The binder covers a mostly helical surface of a DUF1572 domain-containing protein from Flavobacteriaceae. The site runs along the target's C-terminal helix and takes in its N-terminal helix, a nearby loop and short helical stretches, mixing aliphatic and aromatic side chains with charged ones. The binder is a 72-residue minibinder that meets this surface with two helices.

Target sequence: MNYSNLIANHLNQVYFGGNWTASNLMAVLDDVSLDKASTKVKDLNTILALSFHIHYYLKGTMDGIKNGELTIRDKFSFDHPTLSTESDWQDFKNTMWAEAKEFILLIEKLDDQLLHSDFIDKKYGSYYRNLMGIIEHTHYHLGQIVVLKKMIDFA

Starting binder sequence: MRYAEWLKEEYDEFDDIFGSLLSDLEGMIAKLEAENKGGDPHGQDMLDYTKEKRDELKVFMADLKAWYEKNS

Structure prediction before any mutation:
Amino acid sequence: MNYSNLIANHLNQVYFGGNWTASNLMAVLDDVSLDKASTKVKDLNTILALSFHIHYYLKGTMDGIKNGELTIRDKFSFDHPTLSTESDWQDFKNTMWAEAKEFILLIEKLDDQLLHSDFIDKKYGSYYRNLMGIIEHTHYHLGQIVVLKKMIDFA
Amino acid sequence: MRYAEWLKEEYDEFDDIFGSLLSDLEGMIAKLEAENKGGDPHGQDMLDYTKEKRDELKVFMADLKAWYEKNS
């Protein structure tokens, strides 16, 4: 299983790190309190909103692979719950990590022949395109989170 | 000095994040090219898509670098 394993490894690296080099989502969020995650900077999405947004698409894609239906909508991709306590924020992050790990394991088991097949419907593109899209999407929003951390700390 | 130093650090983190993605895409391209010698048309479709995204990323990274250089 060559390509599915590479995809799973790349996703694991952007979430949890690897090979000693790049920022990863878990490490970046590890020192972010709920107060910082909820801090609004100008017209930018908060760190919490971006974290939810990253997870929203991972979860939706995972459910699509498992259930054969893609029920998420872009207009809801920032509709995160209001979190009241640091414990709520830690639970939210722990759910993100647990489900990302589940998704990575699911990808590792995919047959490489499936990667060129339509993901649910022709209009959504191939499995390959959707999985690579999650990787690209996660890197992009990780960059936004890093910027927000610096803006909040600089102010 | 603090603002200019802050911009440099921000750019270094972006370069690190997107450099990691670029490395991933190049690794995938290399593997697909090596295996496409076996005549797999599905591998070719994946290769073409991945090259498109790699090229788009390179343009984005170059534009980002130019912006930081102009503003530092």

Every structure and every verdict on binding here comes from computation, and none from experiment.

In the starting design, the binder's first helix stretches from Trp6, beside target Lys150 and Phe154, to Glu35, beside target Tyr3. The second helix faces target Tyr3, His116, Tyr128, Arg129 and Glu136. Each round alters the current lead, meaning the best design so far, and is judged against it.

Round 1 changes Gly43 to Leu in the binder's second helix, and the variant ranks far better. Glycine makes no steady contact with the target, whereas leucine lies against target Tyr3. The likely benefit is that a nonpolar side chain now covers more of that aromatic ring. Farther away, binder Ile17 gains target Val146, while binder Glu10 and Phe18 lose target Lys150 and His139, respectively. Leu43 is carried forward.

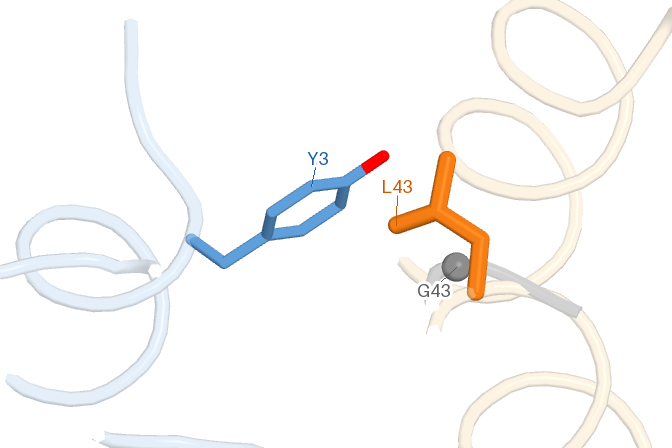
Gly43 to Leu beside target Tyr3, with the old residue in gray, the new one in orange and the target's residues in blue. Dashes in these pictures mark polar contacts in a single prediction; the discussion ignores those that don't recur across predictions.

Round 2 changes Lys31 to Trp in the first helix, which is predicted to weaken binding greatly. The lysine rests on target Tyr3 and Leu6 and hydrogen bonds to the backbone of target Met1. Tryptophan touches target Asn2 and Tyr3 but gives up Leu6 and the backbone bond, and binder Glu35 loses its hydrogen bond to target Tyr3. The rigid ring seems to disturb a corner that suits a flexible chain with a polar tip. Lys31 stays.

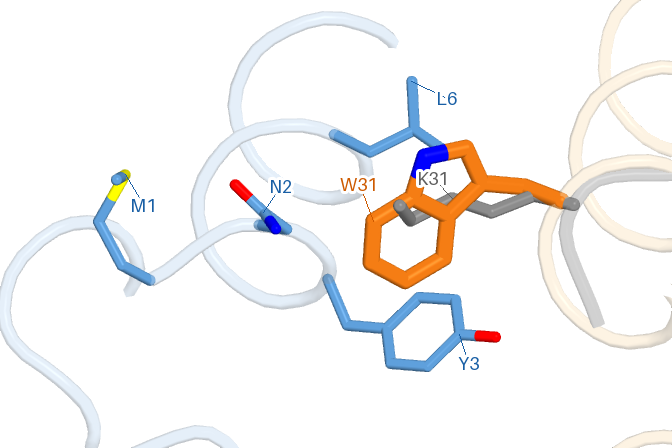
Lys31 to Trp, with target Met1, Asn2, Tyr3 and Leu6.

Round 3 changes Tyr49 to Gln in the second helix, and predicted affinity is lower. The tyrosine packs against target Tyr128 and Arg129, while glutamine only grazes these residues and Ser126. The salt bridge from binder Asp45 to target Arg129 also goes, suggesting that the broad ring both covers surface and helps position the arginine. The current lead keeps Tyr49.

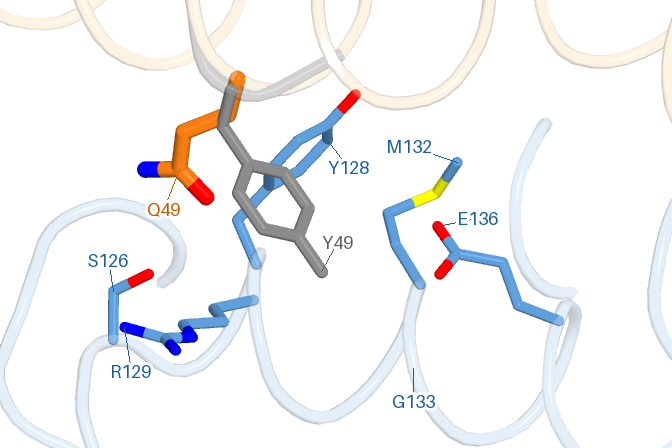
Tyr49 to Gln among target residues including Ser126, Tyr128 and Arg129.

In round 4, Met46 to Ile in the second helix ranks far worse. Methionine touches both Tyr3 and Tyr128 of the target. The variant cannot be placed on the target with confidence, so its contacts are unknown. One possibility is that isoleucine, shorter and branched near the backbone, cannot span the two rings. The substitution is dropped.

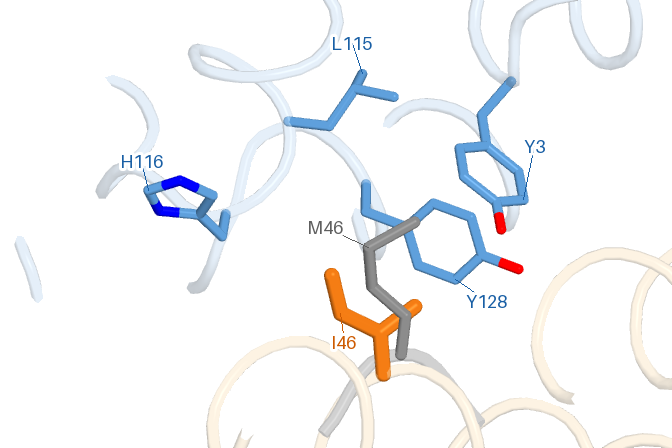
Met46 to Ile, with the variant laid onto the earlier design's pose near target Tyr3, Leu115, His116 and Tyr128.

Round 5 changes binder Tyr49 to Lys, which is expected to reduce affinity sharply. No reliable arrangement of the complex emerges, so any explanation is tentative. Lysine removes the ring that lies on target Tyr128 and Arg129, and it would bring a positive charge close to that arginine. Tyr49 again remains.

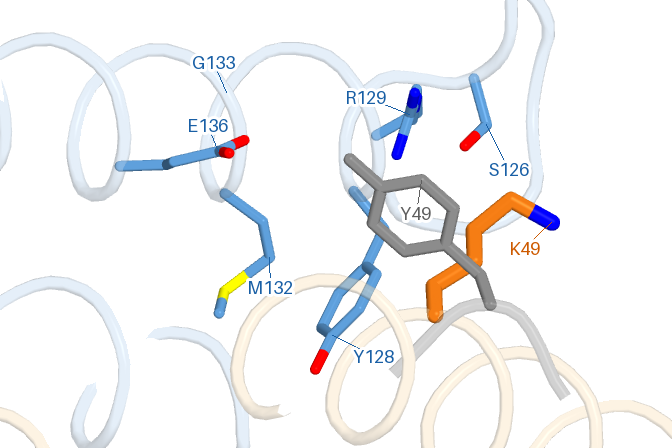
Tyr49 to Lys, shown with target Tyr128, Arg129, Met132 and Glu136.

In round 6, binder Met46 to Phe is predicted to be very harmful. Phenylalanine keeps target Tyr128 and reaches target Leu115 and His116, but it loses target Tyr3. Taken with the isoleucine result, this suggests that being hydrophobic is not enough here, and that methionine's slim, flexible chain fits between the target's tyrosines. Met46 is retained.

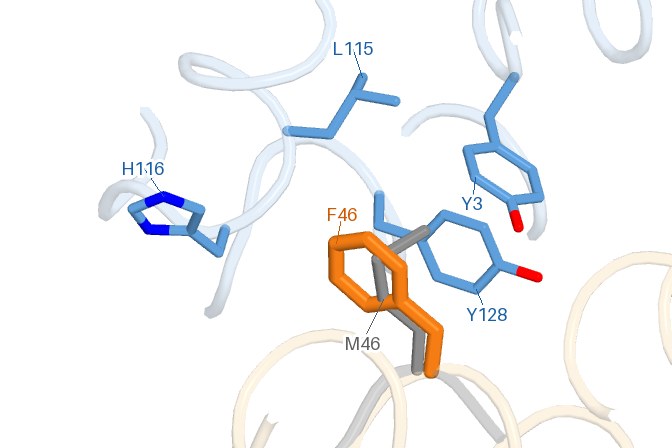
Met46 to Phe, with target Tyr3, Leu115, His116 and Tyr128.

Round 7 changes Thr50 to Ala in the second helix, and the design ranks far worse. Threonine hydrogen bonds to target Tyr128, and alanine has no hydroxyl with which to do so. Losing that bond is a plausible cause, although the variant's position on the target is too uncertain to confirm it. The current lead is unchanged.

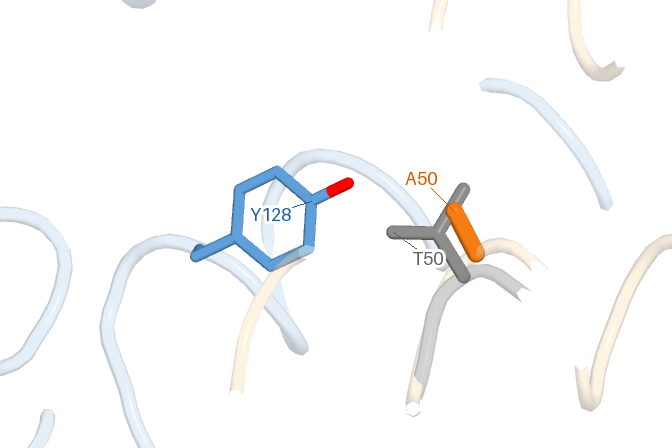
Thr50 to Ala next to target Tyr128.

Round 8 changes Ile17 to Tyr, midway along the first helix, and predicted affinity is much lower. Isoleucine sits among target Ser23, His139, Leu142 and Val146. Tyrosine adds hydrogen bonds to the side chain and backbone of His139 but loses Val146. Nearby, binder Glu13 loses its hydrogen bond to target Ser23, and binder Asp16 and Phe18 come away from target Ala22 and Tyr140, respectively. The new bonds apparently cannot make up for the bulky ring unsettling its neighbors. Ile17 stays.

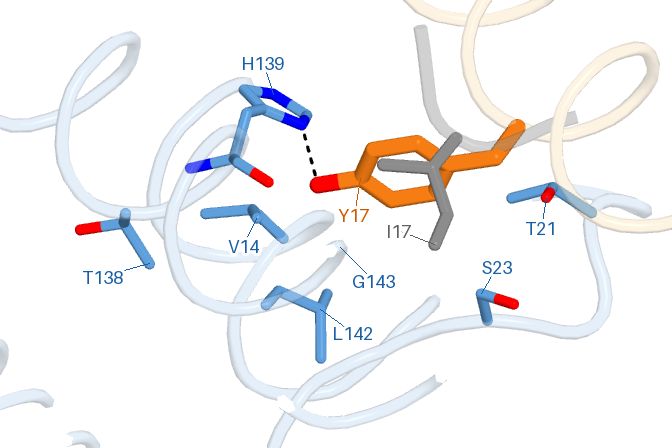
Ile17 to Tyr amid target residues including Ser23, His139 and Leu142.

In round 9, Glu35 to Arg at the end of the first helix is predicted to weaken binding substantially. Glutamate lies against target Tyr3 and hydrogen bonds to it, while arginine merely brushes that residue and target Met1. Binder Lys31 also loses target Tyr3, and contacts farther along the helix are both gained and lost. A carboxylate can accept a hydrogen bond from a tyrosine hydroxyl, a role that arginine is unlikely to fill. The variant is set aside.

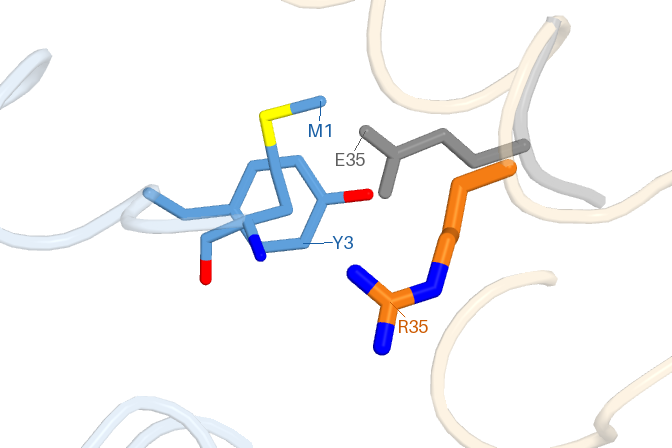
Glu35 to Arg, with target Met1 and Tyr3.

Round 10 changes binder Glu35 to Val, which also ranks far worse. The valine side chain cannot hydrogen bond and scarcely reaches target Tyr3, and binder Leu43 loses its contact with the same ring. Since a long cation and a short hydrophobe both fare badly, the missing hydrogen bond is a likely common cause. The current lead keeps Glu35.

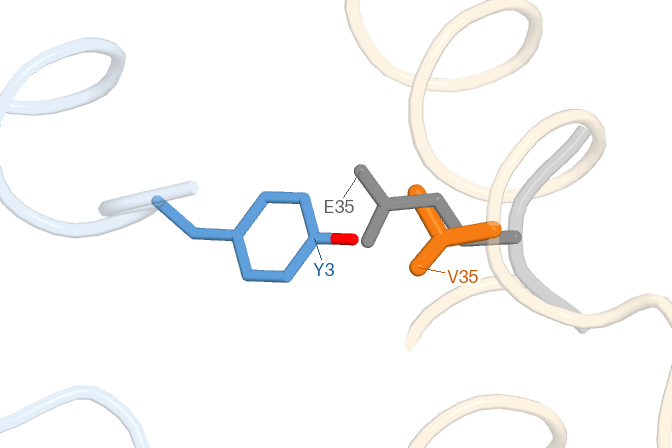
Glu35 to Val beside target Tyr3.

In round 11, binder Ile17 to Met is expected to reduce affinity greatly. Methionine keeps target Leu142 and picks up Gly143, but leaves Ser23, His139 and Val146. Binder Phe18 regains target His139, yet packing is lost between binder Glu13 and target Lys150 and between binder Leu21 and target Glu136, as is the hydrogen bond from binder Asp24 to target His10. This pocket appears to prefer isoleucine's compact, branched shape to either longer replacement, and Ile17 is kept.

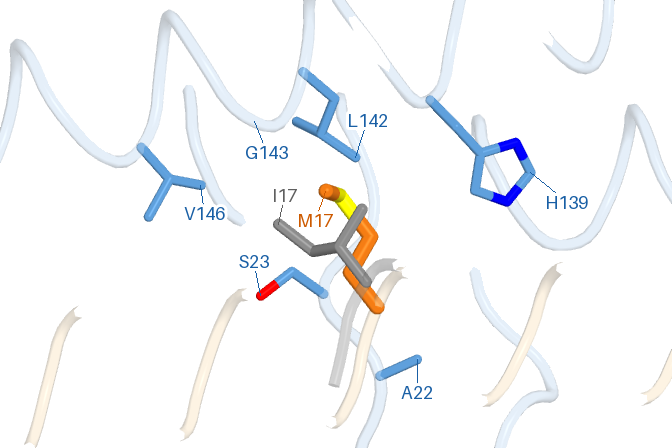
Ile17 to Met, with target Ser23, His139, Leu142, Gly143 and Val146.

Round 12 combines Trp6 to Met with Leu21 to Lys, both in the first helix, and the pair ranks far worse. Tryptophan covers target Lys150, Met151 and Phe154, of which methionine keeps only Phe154. Lysine touches target Glu136 and His139 as leucine does, but binder Lys53 leaves Glu136 and binder Glu56 ends up near that like charge. Binder Asp24 also loses its hydrogen bond to target His10. Reduced packing, a less favorable charge arrangement or both could be responsible, and neither substitution is carried forward.

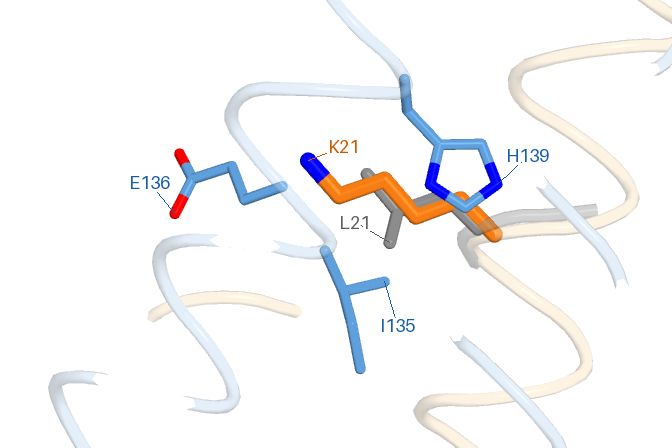
Leu21 to Lys, with target Ile135, Glu136 and His139.

Round 13 changes Phe14 to Leu in the first helix, which is predicted to strengthen binding. Both side chains rest on target Gly143 and Val147, so the direct contacts do not explain the gain. Elsewhere, binder Glu10, Glu13 and Tyr49 gain packing against target Lys150, Ser23 and Met132, respectively. The smaller leucine may let the binder settle more closely over the target helix. Leu14 joins the current lead.

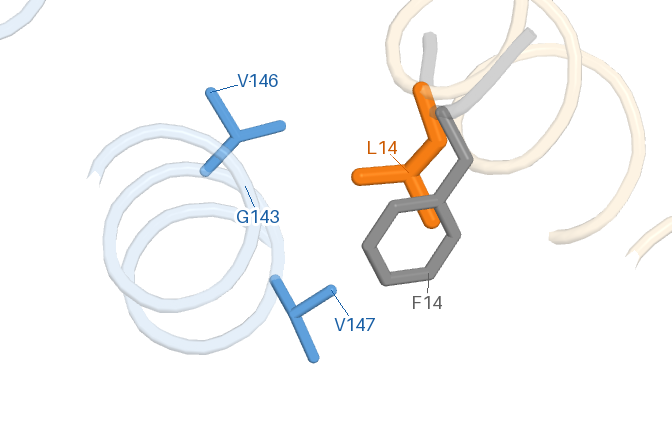
Phe14 to Leu opposite target Gly143, Val146 and Val147.

In round 14, Glu10 to Tyr in the first helix leaves predicted affinity about the same. Tyrosine lies against target Val147 and Lys150, just as glutamate does. The negative charge therefore seems to offer no net advantage over an aromatic ring, despite the nearby lysine. The current lead stays as it is.

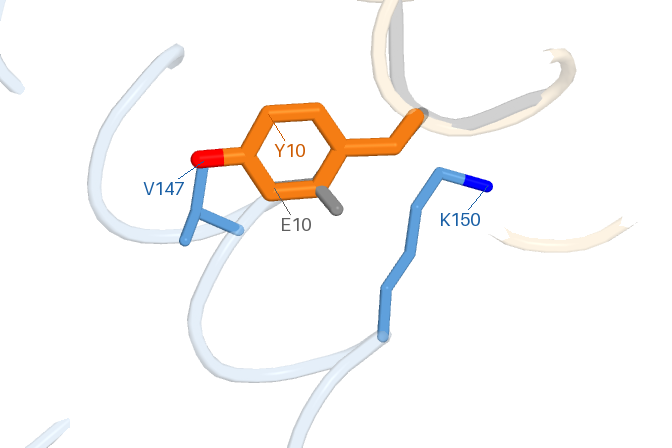
Glu10 to Tyr, with target Val147 and Lys150.

Round 15 pairs binder Glu10 to Leu with Glu35 to Asp, and together they are expected to enhance affinity. Leucine keeps the contacts with target Val147 and Lys150, and aspartate keeps both the packing and the hydrogen bond with target Tyr3. Leucine may better match the nonpolar valine, or the shorter acid may hold its bond with less flexibility, but the unchanged contacts single out neither. Both substitutions are carried forward.

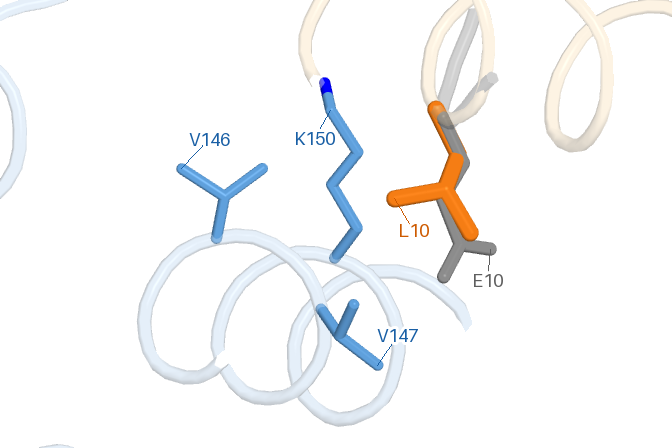
Glu10 to Leu, with target Val146, Val147 and Lys150.

In round 16, His42 to Thr near the start of the second helix is predicted to be harmless, with no clear gain. Either residue touches target His116, so this edge of the interface does not appear to need a ring. Binder Tyr49 loses target Met132 at no evident cost. The current lead retains His42.

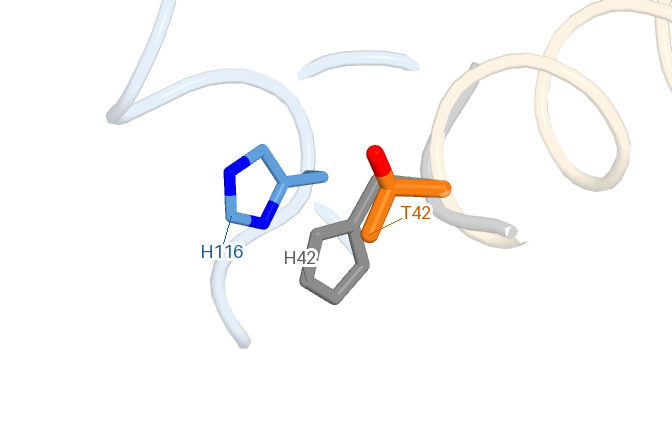
His42 to Thr next to target His116.

Round 17 combines binder Trp6 to Phe with Asp24 to Asn, and the design ranks about the same. Phenylalanine still covers target Lys150, Met151 and Phe154, though it lacks tryptophan's hydrogen bond to the Lys150 backbone. Asparagine stays against target His10 and adds a hydrogen bond to target Gln13. Each change may be neutral, or their effects may cancel. Neither is adopted.

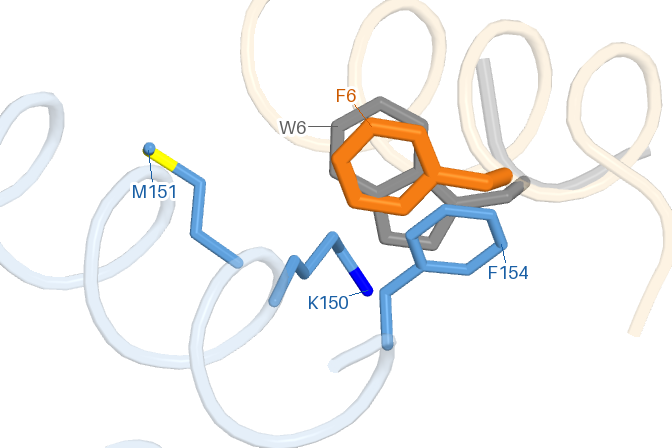
Trp6 to Phe, with target Lys150, Met151 and Phe154.

Round 18 changes binder Leu10 to Ala, and predicted affinity is essentially unchanged. Leucine lies on target Val147 and Lys150, whereas alanine only skims Lys150. Binder Leu14 also loses target Val146, and binder Tyr49 loses target Met132 and a hydrogen bond to target Glu136. These losses do not account for the level result, but they suggest that packing at position 10 matters little. Leu10 stays.

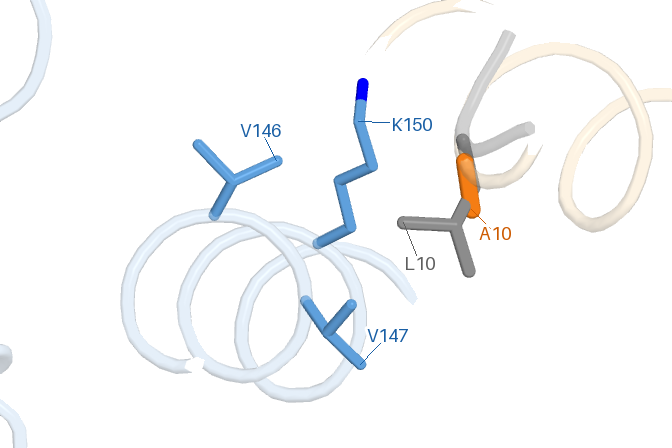
Leu10 to Ala, with target Val146, Val147 and Lys150.

The best design overall is the one from round 15, which carries Glu10 to Leu, Phe14 to Leu, Glu35 to Asp and Gly43 to Leu. It ranks far better than the start, and its interface is predicted with confidence.

Final binder sequence: MRYAEWLKELYDELDDIFGSLLSDLEGMIAKLEADNKGGDPHLQDMLDYTKEKRDELKVFMADLKAWYEKNS

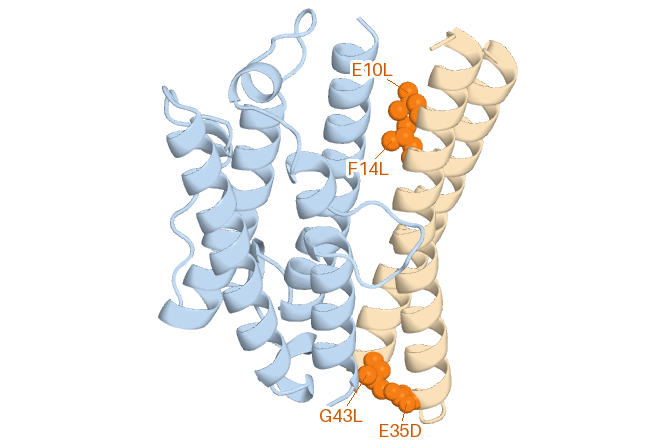
The whole final complex, with the target in pale blue, the binder in pale orange and the side chains that differ from the start as orange spheres.

The predictions favor a binder that closely surrounds the target's Tyr3 and Tyr128. Around Tyr3, they favor leucine at binder position 43, a flexible lysine at 31 and a hydrogen-bonding acid, aspartate or glutamate, at 35. Binder Met46 spans the two tyrosines, Thr50 offers a hydroxyl to target Tyr128, and Tyr49 lays an aromatic ring against target Tyr128 and Arg129.

Along the target's C-terminal helix, the predictions favor moderately sized aliphatic side chains, with isoleucine at binder position 17 and leucine at 14. An aromatic residue at 6 and leucine at 21 are reasonable to keep, although the evidence comes only from paired substitutions. Position 10 accepts varied side chains and position 42 accepts threonine, making them the likeliest places for other changes.

The substitutions predicted to be harmful put a large ring at 17, 31 or 46, exchange isoleucine and methionine at 17 or 46, replace the ring at 49 with a flexible polar chain, or remove the hydrogen bonds at 35 or 50. At these positions, the predictions reward a close match of shape and polar partners more than added size or hydrophobicity.